Researcher: This site on the cohesin loading complex subunit SCC4 homolog sets greasy aromatic rings beside histidine, glutamine and arginine. How does a binder cover the rings without stranding those polar groups away from water? We have a 68-residue minibinder to start from.

The target is: MMAAGTEAPDSWYLALLGFAEHFRTSSPPKIRLCVHCLQAVFQFKPPQRVEARTHLQLGSVLYHHTKNSELARTHLEKATLTHDSFLSF

The starting binder is: MEEVLQRFKKMFAKLSPIAEKIADQVIEIVKNNSKKTAKKKLKKLKKKYKGLSPGLRAMFRLALAHLD

The two are predicted to dock like this:
């Protein structure tokens, strides 16, 4: 039972979120790999707050880096449906 | 990419020697082959194992996406 740290390997979904940020902030940004990391988070049964955050991050990335606003909207709607307290982000 | 794959290996080292060995094979394939050949070898390797763990599935997913 470990709290997350800078190199906490015990949580797959936290590691994947870190990988997503790594790819998003690369030069050049590797958006396709970022999206794959975020999508993979859902395979690890993340808590509701992490699930909602992941949907928000997917929606944001897709909105800013693609012209597929329908897919971005879908993820933002899922974040709303799955969250318990994070709507104001 | 190699940094991310090495991180997967480190996570497996604490959990399963079998998963760590598979991770080593993934890393070797990606490092030492052209993208086209690596993609073929990874698909063959993935097929060899029935019922991959979620961690291994994520590693294969990212490696294959990188090679696309």
């Amino acid at each position: 039972m470990m709290a997350a740290g800078t190199e906490a390997p015990d949580s797959w979904y936290l590691a994947l979120l870190g990988f997503a940020e790594h790819f998003r902030t690369s030069s050049p940004p590797k958006i396709r790999l970022c999206v794959h990391c975020l999508q993979a988070v859902f395979q690890f049964k993340p808590p509701q707050r992490v699930e909602a955050r992941t949907h928000l991050q997917l929606g944001s990335v897709l909105y800013h880096h693609t012209k597929n606003s329908e897919l971005a909207r879908t993820h933002l709607e899922k974040a709303t449906l799955t969250h318990d307290s994070f709507l104001s982000f | 990419m190699e940094e991310v794959l090495q991180r997967f290996k480190k996570m497996f080292a604490k959990l399963s020697p079998i998963a760590e060995k598979i991770a080593d094979q993934v890393i070797e394939i990606v490092k030492n082959n052209s993208k086209k050949t690596a993609k073929k070898k990874l698909k063959k390797l993935k097929k060899k194992y029935k019922g991959l763990s979620p961690g291994l599935r994520a590693m294969f997913r990212l490696a294959l996406a990188h090679l696309d």

Modeller: Every structure and every change in binding here is computed, not measured. The binder's first helix lays Val4, Arg7, Phe8, Met11, Phe12 and Leu15 along a target strip of Trp12, Ala15, Phe19 and Phe23. Its fourth helix covers the target's His36, Cys37 and Phe44, and binder Arg61 hydrogen bonds to target His36 and Gln39. Each step swaps binder residues in the best design so far and is judged against it.

Researcher: What comes of tryptophan in place of Val4, valine in place of Arg7, leucine in place of Met11 and threonine in place of Leu62?

Modeller: Predicted affinity falls sharply, and the binder cannot be placed reliably. The original residues touch the target's aromatic strip and, through Leu62, its His36 and Cys37. Crowding at position 4 or lost nonpolar surface at 62 could be responsible, but the swaps cannot be separated.

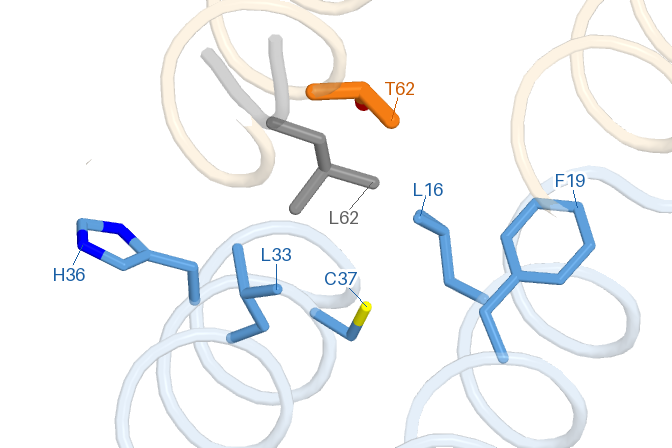
Threonine in place of Leu62, overlaid on the earlier pose near target His36 and Cys37, with the old side chain gray, the new one orange and target residues blue. These views use one predicted model apiece and draw its polar contacts as dashes; the text follows the consensus of the predictions, so the two can differ.

Researcher: And proline in place of Gly55?

Modeller: That is predicted to destabilize the complex. Glycine, early in the fourth helix, only grazes target Trp12 and Phe44. Proline rests against both, and binder Arg61 picks up target Ala40. Added contact doesn't explain a loss; perhaps proline's rigid backbone fits poorly among these neighbours.

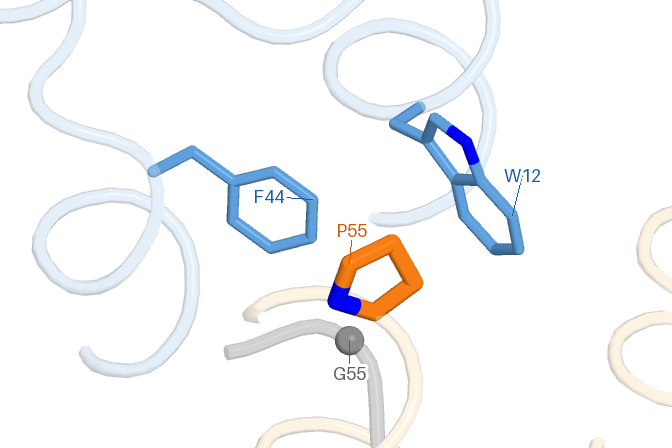
Proline in place of Gly55, with target Trp12 and Phe44.

Researcher: How about isoleucine in place of Arg7?

Modeller: It is predicted to be tolerated, with essentially no change, and is not kept. Either side chain lies against target Phe19, suggesting that this contact uses arginine's carbon stalk more than its charge.

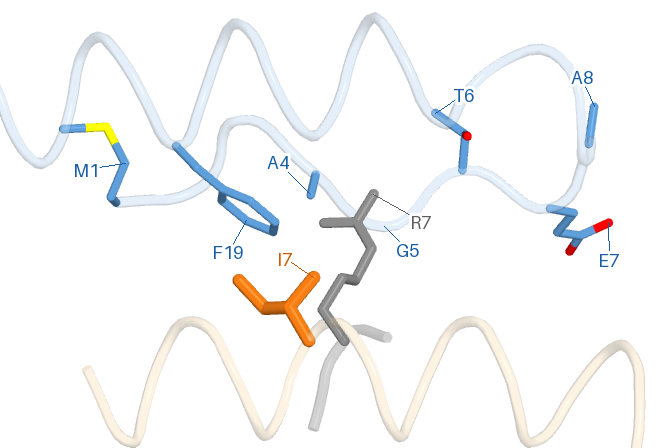
Isoleucine in place of Arg7, with target Phe19 and residues near the target's amino terminus.

Researcher: What does isoleucine in place of Phe8 do?

Modeller: It brings a large predicted loss. Phe8 meets both Trp12 and Phe19 of the target, whereas the variant has no dependable bound arrangement. A shorter, branched side chain probably cannot span those rings as a flat phenyl group does.

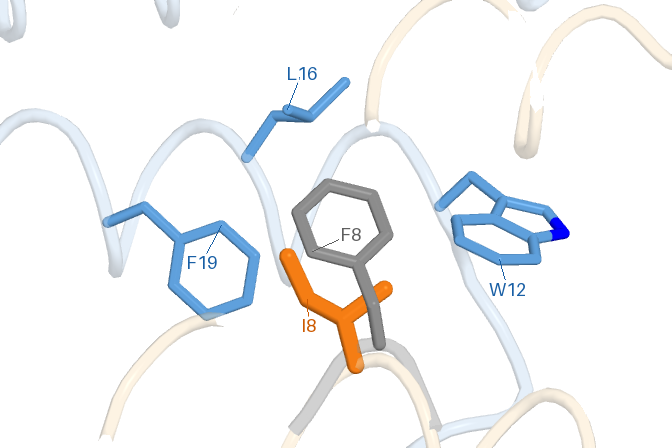
Isoleucine in place of Phe8, overlaid on the earlier pose with target Trp12, Leu16 and Phe19.

Researcher: And serine in place of Glu3?

Modeller: Predicted affinity decreases greatly, and the binder's position becomes uncertain. Glu3 only brushes target His22, so its contacts don't account for this. Serine's weaker preference for helices might unsettle the start of the first helix.

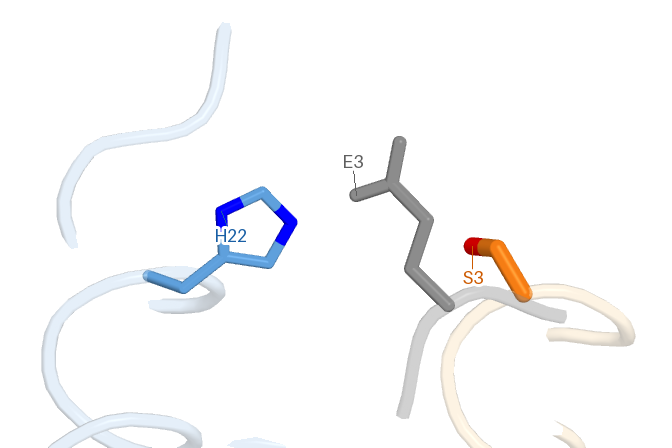
Serine in place of Glu3, with target His22.

Researcher: Take glutamate in place of Phe8, lysine in place of Arg61, valine in place of Leu62 and glutamate in place of Asp68.

Modeller: Together they are predicted to be severely damaging, and no trustworthy complex emerges. A charge replaces the ring against target Trp12 and Phe19, while shorter side chains replace those reaching target His36, Cys37 and Gln39. Asp68 hardly meets target Arg32. Burying glutamate at position 8 is a plausible cost, though this step doesn't isolate it.

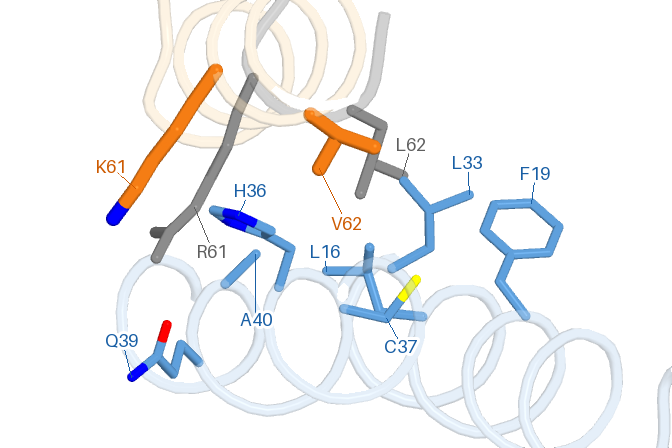
Valine in place of Leu62 and lysine in place of Arg61, overlaid on the earlier pose near target His36, Cys37 and Gln39.

Researcher: What about tyrosine in place of Phe8?

Modeller: Predicted affinity falls steeply, leaving no clear placement for the binder. Tyrosine adds only a hydroxyl, so the space by target Trp12 and Phe19 may lack room or a hydrogen-bond partner for it. Taken with isoleucine, this suggests that both shape and nonpolar character matter.

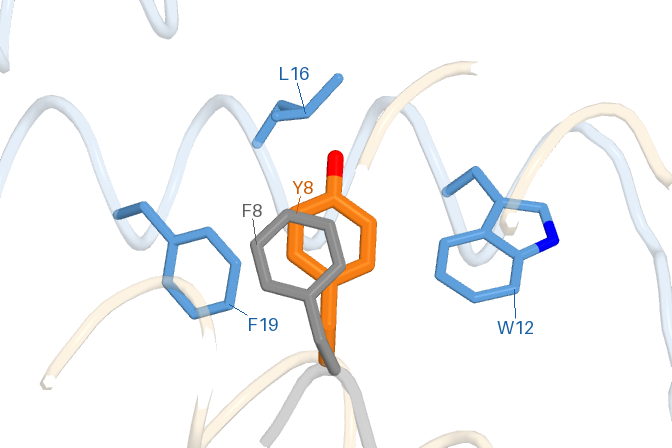
Tyrosine in place of Phe8, with target Trp12, Leu16 and Phe19.

Researcher: And leucine in place of the binder's Phe12?

Modeller: Predicted affinity rises, and this becomes the best design so far. Both residues sit against the target's Trp12, so the contacts alone don't explain it. The smaller leucine may settle more comfortably beside the indole ring while keeping it covered.

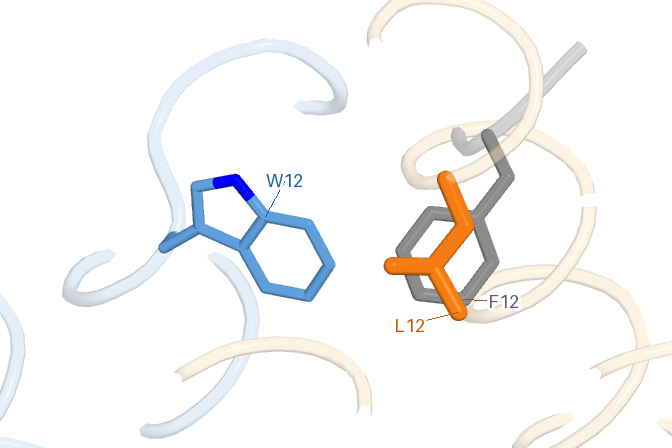
Leucine in place of binder Phe12, with target Trp12.

Researcher: With Leu12 carried forward, how does proline in place of Gly55 fare?

Modeller: It gives a predicted loss. Proline again closes up to target Trp12 and Phe44, where glycine makes little contact, and binder Met11 reaches target Asp10. Those additions leave the outcome unexplained, and glycine stays.

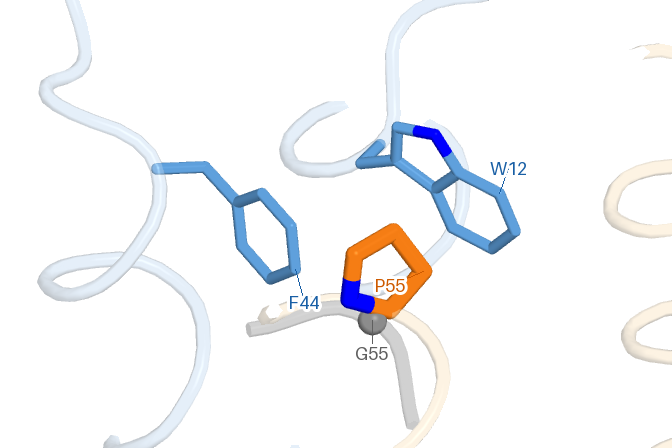
Proline in place of Gly55, beside target Trp12 and Phe44.

Researcher: What follows from tyrosine in place of Asp68?

Modeller: Predicted affinity decreases. At the binder's tail, either residue only skims target Arg32. The swap may give up a loose attraction between opposite charges without finding a surface for the ring.

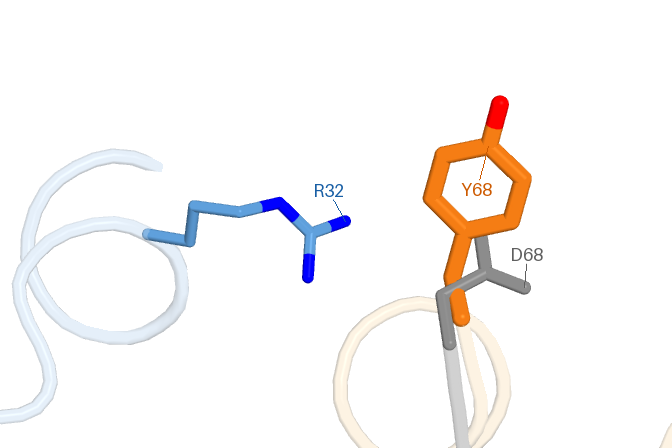
Tyrosine in place of Asp68, with target Arg32.

Researcher: And isoleucine in place of Leu62?

Modeller: This is predicted to stabilize the complex, so Ile62 joins Leu12 in the best design so far. This fourth-helix position touches target His36 and Cys37 before and after. The isomers are similarly greasy, so branching nearer the backbone presumably gives a better fit.

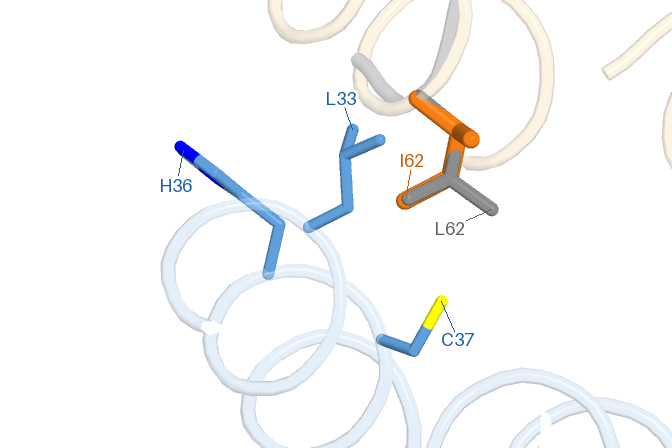
Isoleucine in place of Leu62, with target Leu33, His36 and Cys37.

Researcher: On that background, what does proline in place of Gly55 do?

Modeller: Predicted affinity falls. Proline makes fuller contact with target Trp12 and Phe44, while binder Pro54 gains target Gln43 and binder Arg61 gains target Ala40. However, binder Ile62 leaves target His36, hinting that a closer fit at one end of the helix shifts the rest.

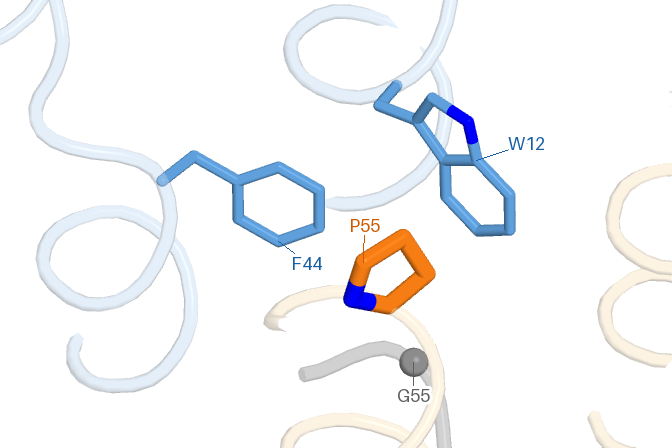
Proline in place of Gly55, shown with target Trp12 and Phe44.

Researcher: How about phenylalanine in place of Arg57?

Modeller: The swap is predicted to be damaging. Arginine, on the fourth helix, scarcely reaches target Gln43, whereas phenylalanine leans on it. A polar amide probably offers the ring too little to justify replacing a well-hydrated side chain.

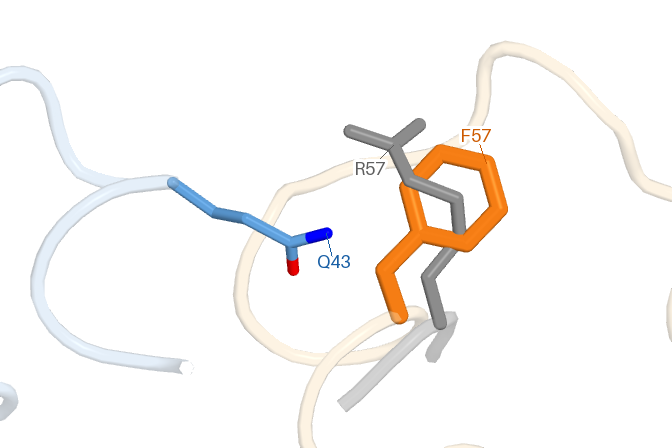
Phenylalanine in place of Arg57, with target Gln43.

Researcher: Consider isoleucine in place of Phe8, phenylalanine in place of Met11, methionine in place of Leu15 and asparagine in place of Arg61.

Modeller: The predicted loss is large. The first-helix positions keep their partners, including target Trp12, but the short asparagine loses arginine's hydrogen bonds to target His36 and Gln39. Binder Ile62 also leaves His36, and binder Ala65 loses a backbone hydrogen bond to target Arg32. A new salt bridge from binder Asp68 to that arginine, and contact between binder Pro54 and target Gln43, don't compensate. Ile8 is a suspect, given its result alone, but the others may contribute.

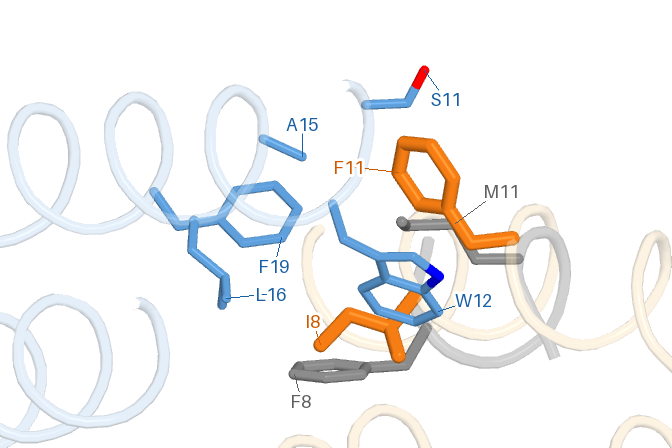
Phenylalanine in place of Met11 and isoleucine in place of Phe8, with target Ser11, Trp12, Ala15 and Phe19.

Researcher: What about glycine in place of Pro54, lysine in place of Gly55, phenylalanine in place of Arg61 and aspartate in place of Ala65?

Modeller: They are predicted to destabilize the complex greatly, and its geometry is unresolved. Beforehand, Pro54 covers target Phe44, Gly55 lies close by, and Arg61 and Ala65 engage target His36. Stripping away the proline ring, removing arginine's hydrogen-bond donors or forcing charges into small spaces could each hurt.

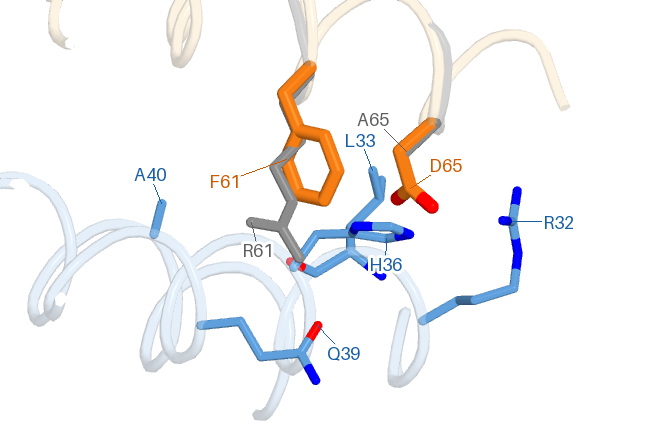
Aspartate in place of Ala65 and phenylalanine in place of Arg61, overlaid on the earlier pose near target Arg32, His36 and Gln39.

Researcher: And methionine in place of Leu12?

Modeller: Predicted affinity falls a long way. Leucine lies against target Trp12, but with methionine the binder finds no convincing seat. Since phenylalanine also supports that contact, greasiness alone seems insufficient; methionine may be too slender and flexible.

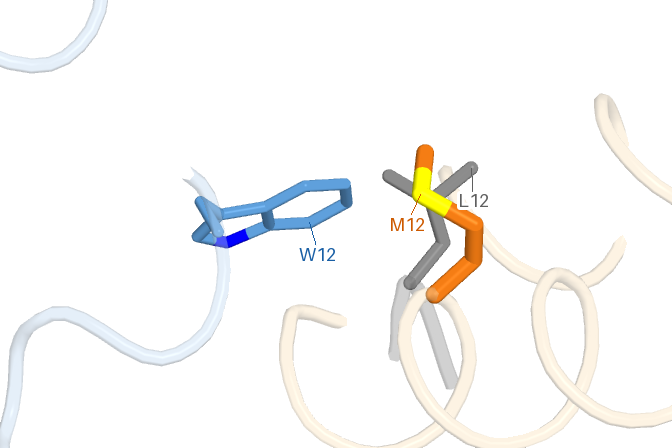
Methionine in place of binder Leu12, overlaid on the earlier pose with target Trp12.

Researcher: Take isoleucine in place of Val4, tyrosine in place of Arg7, lysine in place of Phe8 and glutamate in place of Leu15.

Modeller: That is a heavy predicted loss, with no reliable structure to inspect. The original residues cover target Trp12, Phe19 and Phe23. Lysine and glutamate would have to shed water to lie on those rings, a likely penalty, though blame cannot be assigned to one swap.

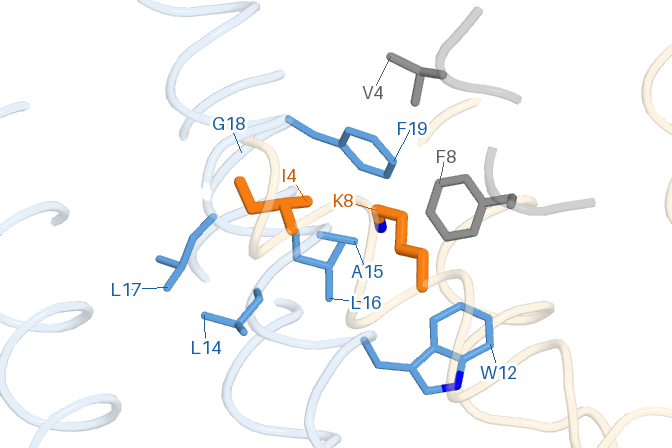
Isoleucine in place of Val4 and lysine in place of Phe8, overlaid on the earlier pose near target Trp12, Leu16 and Phe19.

Researcher: What comes of isoleucine in place of Arg7, leucine in place of Pro54, proline in place of Gly55 and isoleucine in place of Ala58?

Modeller: Predicted affinity increases, and all four are kept. Ile7 stays on target Phe19. Leu54 and Ile58 retain target Phe44 and add target Gln43 and Ala40 respectively, while Pro55 settles against target Trp12 and Phe44. Binder Lys10, Met11 and His66 gain target Ala8, Pro9 and Leu33 respectively. Meanwhile, binder Arg61 loses its hydrogen bonds to target His36 and Gln39, and binder Ile62 leaves His36.

A fuller nonpolar cluster around Phe44 may outweigh those losses. Proline alone repeatedly lowers predicted affinity, so either its new neighbours accommodate it or the other swaps cover its cost.

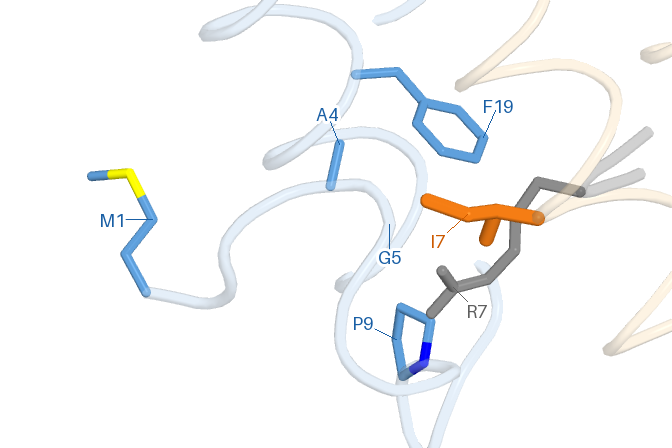
Isoleucine in place of Arg7, with target Met1, Ala4, Gly5, Pro9 and Phe19.

Researcher: And alanine in place of Val4, alanine in place of Lys10, arginine in place of Leu54 and valine in place of Asp68?

Modeller: The set is predicted to be very damaging, and where the binder sits is unclear. The alanines shorten side chains that reach target Phe19, His22 and Phe23 from position 4, and target Ala8 from position 10. Arginine brings charge beside target Phe44, and valine removes it near target Arg32. Any of these could contribute.

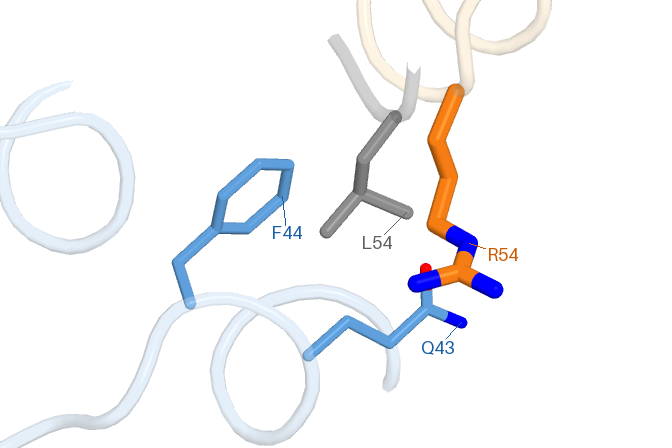
Arginine in place of Leu54, with target Gln43 and Phe44.

Researcher: Which design is best overall?

Modeller: The one carrying Ile7, Leu12, Leu54, Pro55, Ile58 and Ile62. Its predicted affinity is far above that of the start, and its interface is modelled with confidence.

Its sequence is: MEEVLQIFKKMLAKLSPIAEKIADQVIEIVKNNSKKTAKKKLKKLKKKYKGLSLPLRIMFRIALAHLD

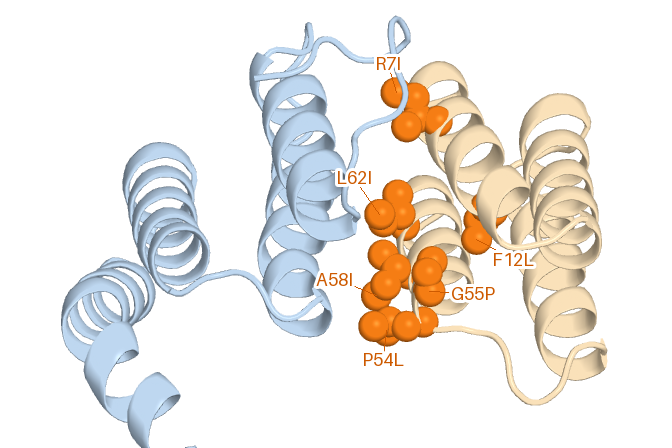
The whole final complex, with the target pale blue, the binder pale orange and side chains that differ from the start as orange spheres.

Researcher: So what does this target want from a binder?

Modeller: The predictions favor closely fitted nonpolar side chains on two helices. On the first, they favor phenylalanine at 8 against target Trp12 and Phe19, and leucine at 12, flanked by Val4 and Met11. Position 7 accepts arginine or isoleucine. On the fourth, they favor isoleucine at 62 against target Cys37, and Leu54, Pro55 and Ile58 as a group around target Phe44, with the small Ala65 retained against target His36. Hydrogen bonds from binder Arg61 appear dispensable in that setting.

They disfavor isoleucine or tyrosine at 8, methionine at 12, proline at 55 by itself, and combinations that put charges against the target's rings. Even lightly engaged positions matter: the predictions prefer glutamate to serine at 3, and the charged Arg57 and Asp68 to aromatic replacements.